# Reading the interface of a minibinder for an Achromobacter DUF3617 protein

The starting design is a helical minibinder of 79 residues that rests against a DUF3617 family protein from Achromobacter.

Target sequence: MKNWLCGAGVIGMLLAGPAAAQYIATWQDPAGVWKGPAANQPGTDLNFAEGAAHRACLDRGIPKLWNRVAKVTEKATGKVVLELDCNAERAKTKERQAATNPPQDTTMYQAYWQEQSGQWKAAVTAPRHPGLLLASAKGYAYEACKDRGNPKDLKLASKVTEKDTGKVVLELDCNVERAKLKAGSNAAKPGRDAASAKQ

Starting binder: MKVTKEKYYRSADLLRGFLYFLVAQNPDVIEWSFEEIKSLVELYSNLYNLVVSMLGEEEFEELLRRLFEQVKRKERARR

Here is the predicted structure of the unmutated complex.
């Protein structure tokens, strides 16, 4: 009881962590309409939201599809922490491409998971399947590690490889991943207030 | 535009994996509306352009909606 202010989780402040600040990316489409999640929706981490704002400003090929403005707002405070003029962002991107010719990510990937037997299985097995884009492949690797109801169906590991080279670009220990999800789910539950849940 | 079975299944593989990725990064995104999810997918230009090149916009929207509902059901059953 002596640590009840921090709770039975003396580590709880560490485990709960400051409810990781959540962010919302929004953008204004060519007609002036704001898009993106509403302010009352759950947010994302800052890096994800900033990425979405920069993506919102990319050249989409057809000018009538070009967004005008993008911004990132801290959900808890309403504070705008990033605001982009998309014309300026497109101009900067064009300058970088002219100066460096940055590579388009055309690499294809495959995801695998390791069954309890130790055998690895591929996420997409069609004989001529060209592979997956990186985010999609990572999605299968993360999903493979989740709980499956029956302990015999739990996967041991997952990974993402480049399709052409076999180079591993992501490798997951599924026990670690399941533990992270369990801890995050407990920390993210709404309705807990200053009163100790354990007390 | 004629959508082959191969294009449809490849598009589904790409979109389903992407939805799994979104949920893995930000578990509460299953509470977002379809329009918010669609808007986010549209920002991933390589994914969006590849899928729309195979299906067209209408079939892309229908497939994404179906997959999002499937992913939401799977996540809710797990939780």
């Amino acid at each position: 009881m002596k640590n009840w202010l921090c709770g039975a989780g003396v580590i709880g402040m560490l485990l709960a962590g400051p409810a990781a600040a959540q962010y919302i990316a929004t953008w204004q489409d060519p007609a002036g309409v704001w898009k993106g999640p509403a302010a009352n929706q759950p947010g994302t981490d800052l890096n994800f939201a900033e990425g979405a704002a920069h993506r919102a400003c990319l050249d989409r090929g057809i000018p009538k599809l070009w967004n005008r403005v993008a911004k990132v707002t801290e959900k808890a405070t309403g504070k705008v922490v990033l605001e982009l003029d998309c014309n300026a962002e497109r101009a900067k991107t064009k300058e970088r491409q002219a100066a460096t010719n940055p590579p388009q990510d055309t690499t294809m990937y495959q995801a695998y998971w390791q069954e309890q037997s130790g055998q690895w299985k591929a996420a997409v097995t069609a004989p001529r399947h060209p592979g997956l884009l990186l985010a999609s492949a990572k999605g299968y690797a993360y999903e493979a590690c989740k709980d499956r109801g029956n302990p015999k169906d739990l996967k041991l590991a997952s990974k993402v490889t480049e399709k052409d080279t076999g180079k591993v670009v992501l490798e997951l220990d599924c026990n670690v991943e399941r533990a992270k999800l369990k801890a995050g789910s407990n920390a993210a539950k709404p309705g807990r207030d200053a009163a100790s849940a354990k007390q | 535009m004629k959508v082959t079975k191969e294009k449809y299944y490849r598009s589904a593989d790409l979109l389903r994996g992407f939805l799994y990725f979104l949920v893995a990064q930000n578990p509460d995104v299953i509470e977002w509306s379809f329009e918010e999810i669609k808007s986010l997918v549209e920002l991933y230009s390589n994914l969006y352009n590849l899928v729309v090149s195979m299906l067209g916009e209408e079939e892309f929207e229908e497939l994404l909606r179906r997959l999002f509902e499937q992913v939401k059901r799977k996540e809710r059953a797990r939780r």

Binder helix 1 lies along the target from P130 to E143. Helix 3 reaches target F48 and R55, helix 4 covers target L133, and helix 5 faces target E143 and K146. The structures and binding outcomes here are all predictions, with no measurements behind them.

Each mutant is built from and compared with the parent sequence, the best design so far. Edits carry forward only where stated.

## 1. W32F and R78W

What do W32F, in a loop, and R78W, in helix 5, do together? They are predicted to weaken binding greatly. In the parent sequence, binder W32 hydrogen-bonds to the backbone of target P42, and binder R78 pairs with target E143. The replacements lack the donor and the charge, respectively, so either could be responsible. The mutant has no reliable placement.

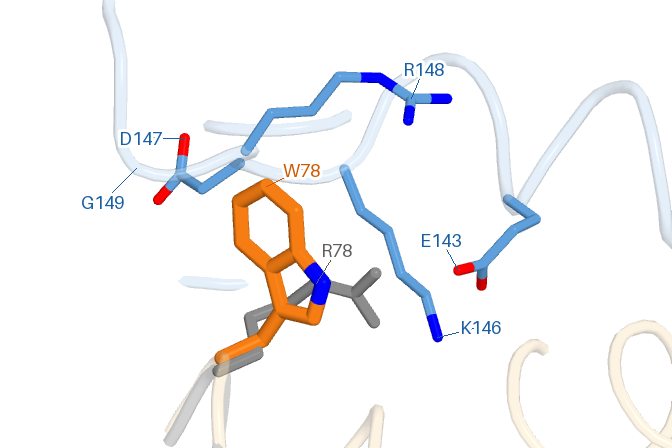
R78W is overlaid on the parent pose near target E143 and K146, with the old side chain gray, the new one orange and target residues blue. In every panel, a dashed line is a polar contact in that particular model; a bond that most other predictions lack is treated as absent in the text.

## 2. G17Q and N46M

How about G17Q in helix 1 with N46M in helix 4? This is computed to be highly unfavorable, leaving the pose uncertain. Binder G17 originally grazes target A135, S136, G139 and Y140, while binder N46 brushes target L133. Glutamine may need room that glycine does not.

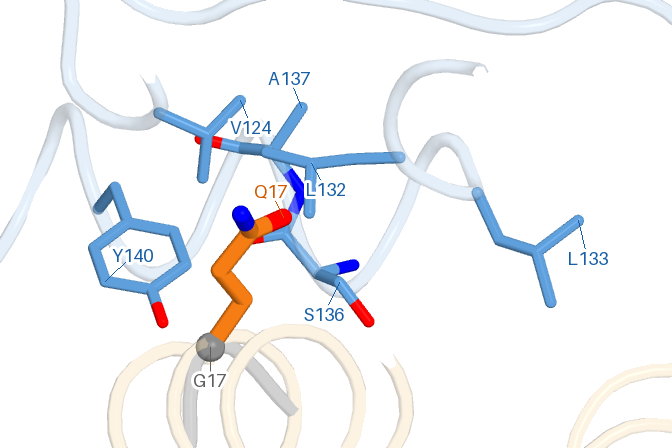
G17Q is laid onto the parent pose beside target L132, S136 and Y140.

## 3. R10T and L22A

What if R10T and L22A shorten two side chains in helix 1? They are predicted to boost binding greatly, and both enter the parent sequence. Threonine keeps arginine's contact with target P130, while alanine gives up leucine's contact with target F48. The binder shifts: its D13 packs against target H129, and its E31 and W32 lose contacts with target P42. Less bulk may let it settle more comfortably.

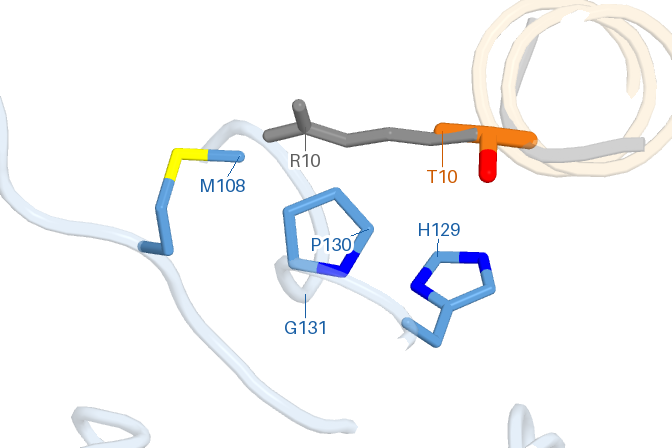
R10T appears with target H129, P130 and G131.

## 4. F21I and Y48R

What follows from F21I in helix 1 and Y48R in helix 4? Predicted binding weakens sharply, and no dependable pose emerges. Binder F21 normally lies against target A135 and K138, whereas binder Y48 has no lasting partner. Losing phenylalanine's flat surface is a plausible cause, though the arginine could also disturb the fold.

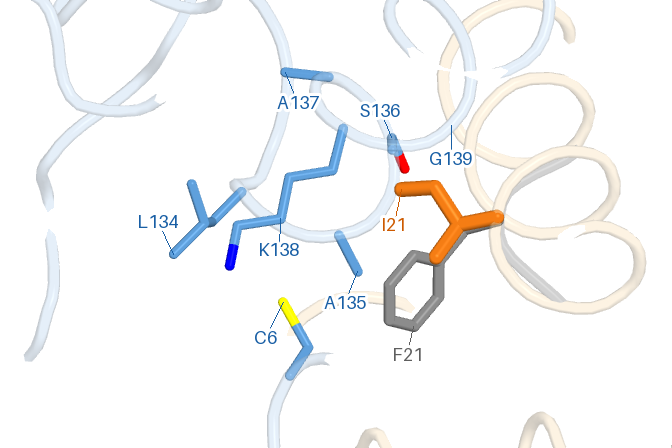
F21I is superimposed on the parent pose near target A135 and K138.

## 5. P27L and E42Q

Do P27L in helix 2 and E42Q in helix 3 matter? Predicted binding is essentially unchanged, and neither is kept. Binder position 27 has no steady partner either way, and glutamine loses a backbone hydrogen bond with target R60. In the shifted pose, binder W32 meets target R55 and binder E36 pairs with target R60, perhaps compensating.

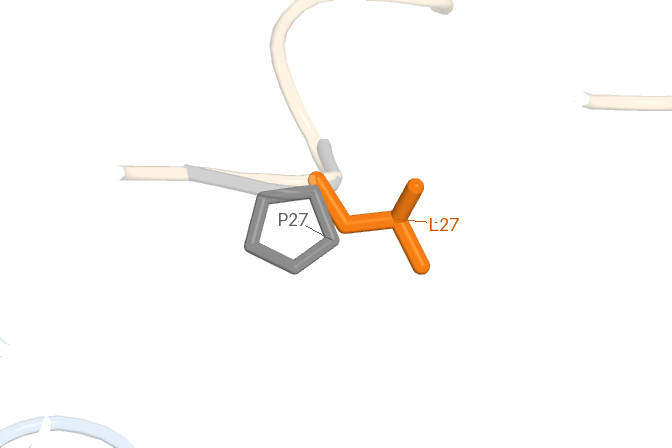
P27L is shown with the old binder on the new pose and no target residue near enough to draw.

## 6. Y20E and D28V

What happens with Y20E in helix 1 and D28V in helix 2? The pair is predicted to diminish binding severely, with no trustworthy pose. Binder Y20 ordinarily spreads across target G139, Y140 and E143, and binder D28 touches target P42. Glutamate would replace a broad ring with negative charge beside an acidic residue, a likely but unisolated penalty.

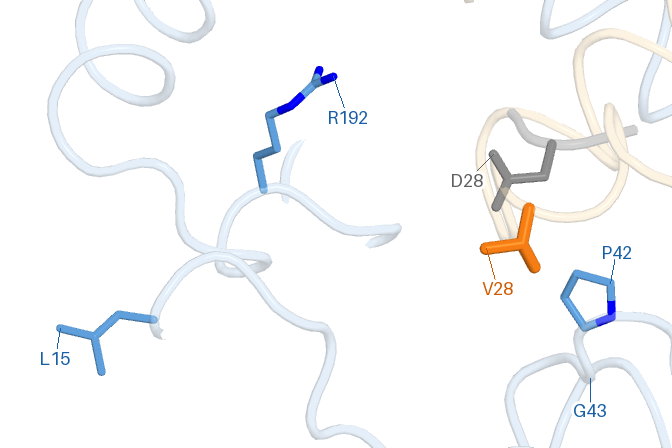
D28V appears near target P42 and G43.

## 7. E31R and L50P

How does the binder take E31R in helix 2 with L50P in helix 4? The combination is computed to be very unfavorable. Binder position 31 only skims target Q41 before and after. Proline loses leucine's packing on target L133 and may distort the helix, and binder F18 leaves target A135 as the pose moves.

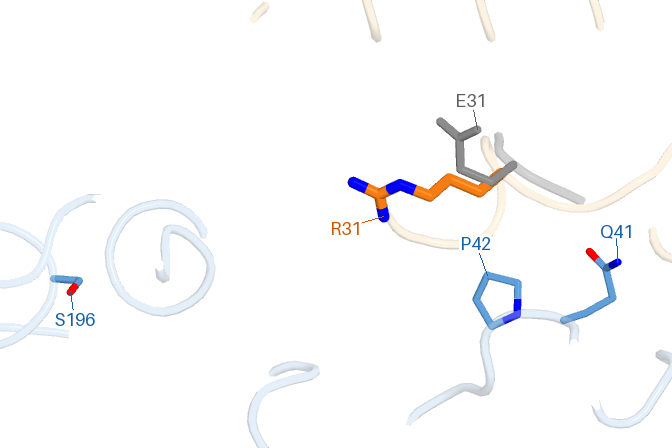
E31R is drawn with target Q41 and P42.

## 8. G17T and K74H

What comes of G17T with K74H in helix 5? Binding is predicted to weaken markedly, and the mutant cannot be placed with confidence. Branched threonine may crowd the target helix around S136, where glycine sits close. Histidine, mostly neutral, is also unlikely to preserve lysine's salt bridge to target E143.

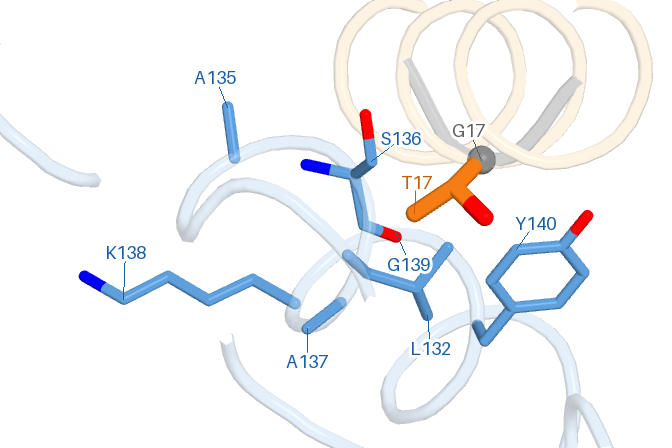
G17T is overlaid on the parent pose beside target A135, S136, G139 and Y140.

## 9. T10R and S45P

What if T10R restores arginine while S45P alters helix 4? The computed effect is about neutral, so the parent sequence stands. Arginine, like threonine, rests on target P130. Binder position 45 loses target R60, and binder D13 loses target V124. This hints that L22A mattered more in mutant 3, although the proline clouds the comparison.

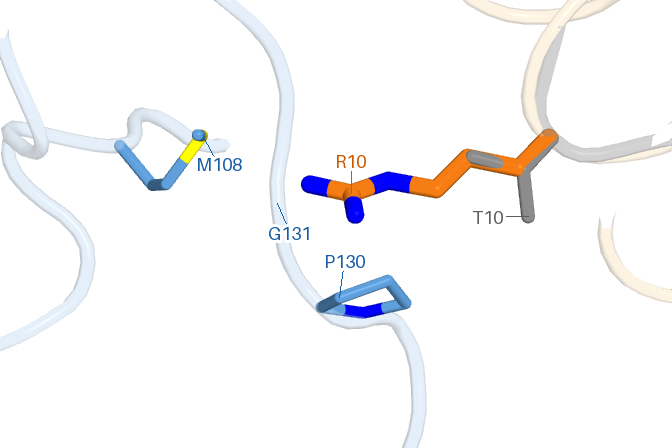
T10R is shown near target P130 and G131, with the old binder on the new pose.

## 10. T10M and L43Y

Where does T10M lead when paired with L43Y in helix 3? The mutant is predicted to strengthen binding and becomes the parent sequence. Methionine stays on target P130. Leucine's contacts with target R55 and A56 give way to tyrosine's with target E50, G51, H54, N101 and P102, including a hydrogen bond to E50. A ring bearing a hydroxyl seems suited to this partly polar patch. The shifted pose also brings binder Q25 onto target T44 and D45, but neither edit can take sole credit.

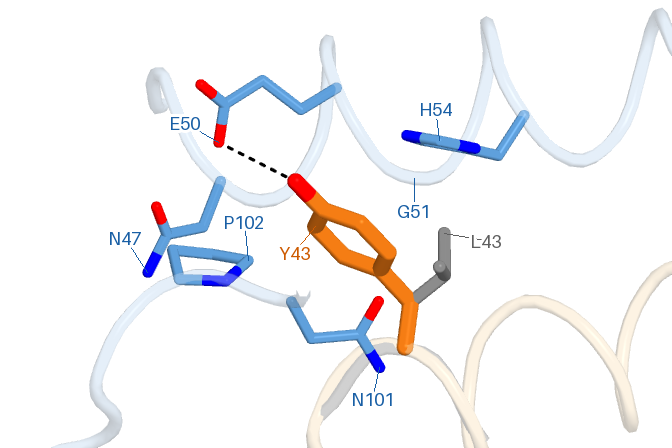
L43Y is shown among target E50, H54, N101 and P102, with the old binder on the new pose.

## 11. G17F and Q25H

How does helix 1 respond to G17F and Q25H? They are predicted to diminish binding greatly, leaving no convincing pose. Phenylalanine probably collides with the target helix beside glycine, and histidine may not reproduce glutamine's hydrogen bond to the backbone of target D45.

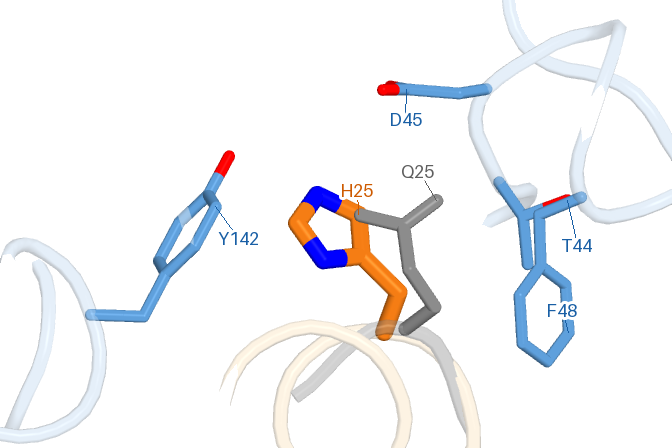
Q25H is laid onto the parent pose near target T44, D45 and F48.

## 12. W32Y and Y43L

What about W32Y with the reversal Y43L? This is computed to be strongly unfavorable. Binder position 32 moves from target A52 and R55 to P37. Leucine leaves the patch around target E50 for W27, A52, R55 and A56, and binder Q25 lets go of target T44 and D45. The resemblance to the starting contacts suggests that binder Y43 helps hold the newer pose.

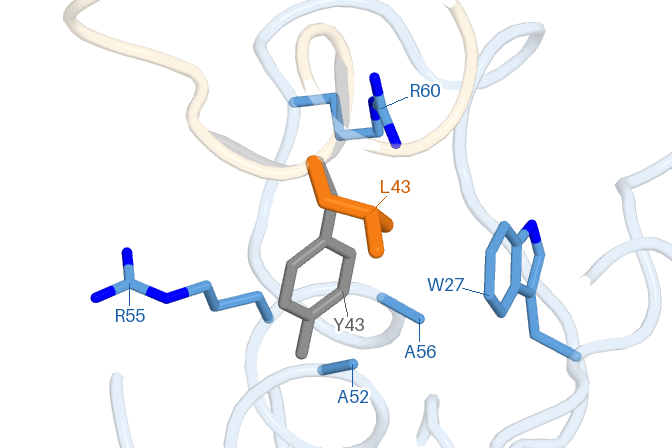
Y43L appears with target W27, A52, R55 and A56, with the old binder on the new pose.

## 13. A22I and L50A

What results when A22I adds bulk and L50A removes it? Predicted binding diminishes substantially. Alanine at binder position 22 brushes target F48, yet isoleucine finds no steady contact. Binder position 50 loses target L133, probably because alanine is too short, and binder Q25 again leaves target T44 and D45.

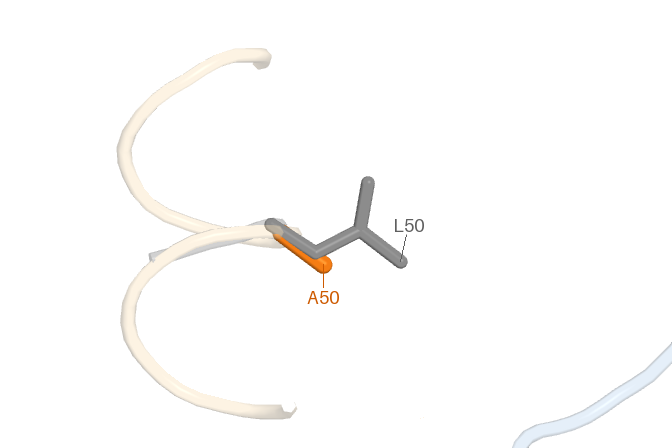
L50A is shown with the old binder on the new pose and no target residue within drawing distance.

## 14. M10Q and G17Y

How do M10Q and G17Y fare? They are predicted to weaken binding drastically, and the pose is unresolved. Glutamine offers target P130 a more polar partner than methionine, while tyrosine would crowd target S136 and Y140. Every replacement of binder G17 so far fits a lack of space, though each comes with another edit.

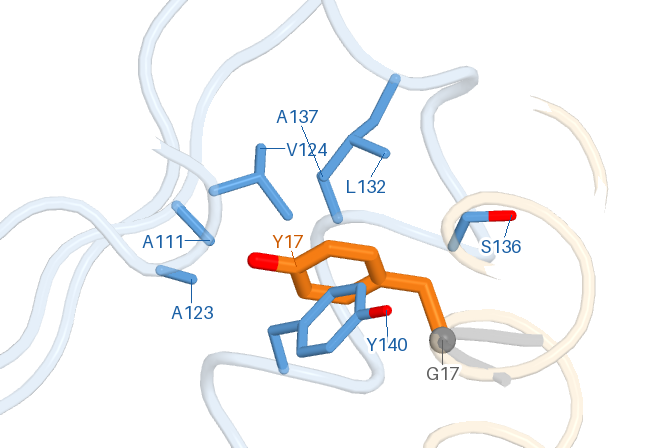
G17Y is superimposed on the parent pose near target V124, L132, S136 and Y140.

## 15. E36L and R78G

What if E36L in helix 3 and R78G in helix 5 each remove a charge? The computed result is very unfavorable. Binder E36's salt bridges to target R55 and R60 disappear, as does binder R78's to target E143. Leucine merely grazes target T44, and glycine target R148, suggesting that little replaces those charge pairs.

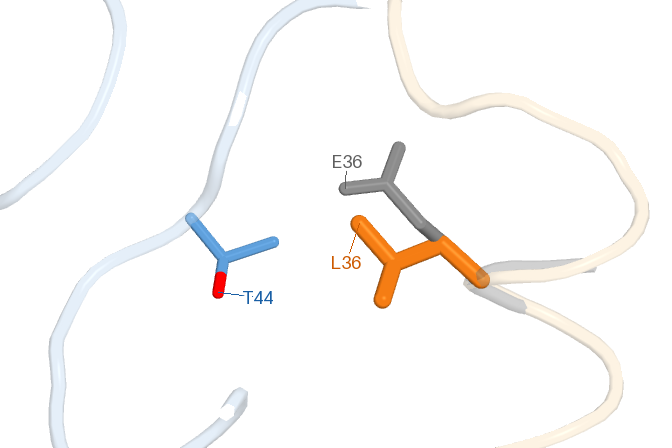
E36L is drawn near target T44, with the old binder on the new pose.

## 16. M10E and Y43L

What does Y43L do alongside M10E? Together they are predicted to diminish binding steeply, with no credible placement. Leucine cannot supply tyrosine's hydrogen bond to target E50, and glutamate would put a charge against nonpolar target P130. Both may contribute.

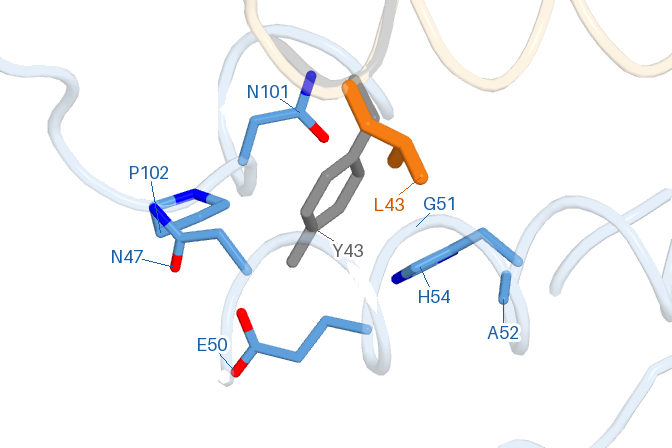
Y43L is overlaid on the parent pose among target E50, H54, N101 and P102.

## 17. K74Y and R78T

How does helix 5 handle K74Y and R78T? Binding is predicted to weaken greatly. Both salt bridges to target E143 give way to packing and hydrogen bonds with target R148, which also pairs with binder E75. These gains apparently fail to offset the lost bridges and binder Q25's departure from target T44 and D45.

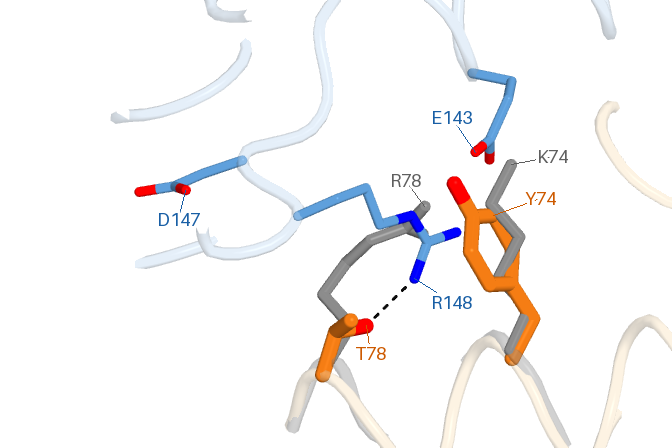
K74Y and R78T appear near target E143, D147 and R148, with the old binder on the new pose.

## What does this target want from a binder?

The best design is mutant 10, predicted to bind far more strongly than the start, from which it differs by R10M, L22A and L43Y.

Final binder: MKVTKEKYYMSADLLRGFLYFAVAQNPDVIEWSFEEIKSLVEYYSNLYNLVVSMLGEEEFEELLRRLFEQVKRKERARR

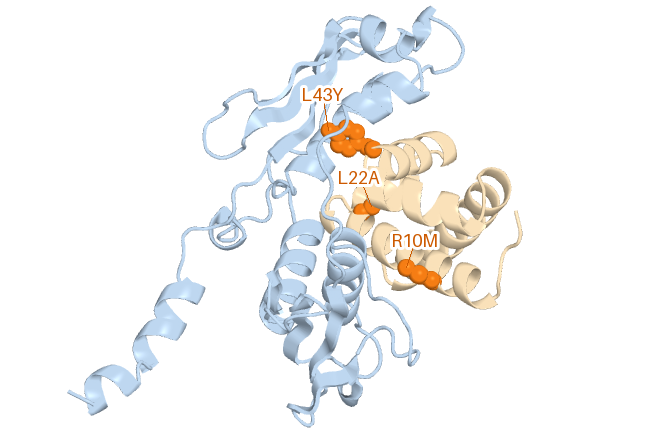
The final complex shows the target in pale blue and the binder in pale orange, with side chains that differ from the start as orange spheres.

Because the edits come in pairs, individual preferences remain inferences. Along binder helix 1, the predictions favor glycine at 17 and aromatic rings at 20 and 21 against the target helix spanning A135 to E143. They also favor a small residue at binder position 22 and glutamine at 25, reaching target D45. Binder position 10 accepts methionine, threonine or arginine against target P130.

Elsewhere on the binder, they favor tryptophan at 32 against target A52 and R55, tyrosine at 43 beside target E50, and leucine at 50 on target L133. Complementary charges complete the interface: an acid at binder position 36 for target R55 and R60, and bases at binder positions 74 and 78 for target E143.

The predictions argue against giving the binder anything larger than glycine at 17, acids at 10 or 20, proline or alanine at 50, or neutral residues in place of those salt bridges.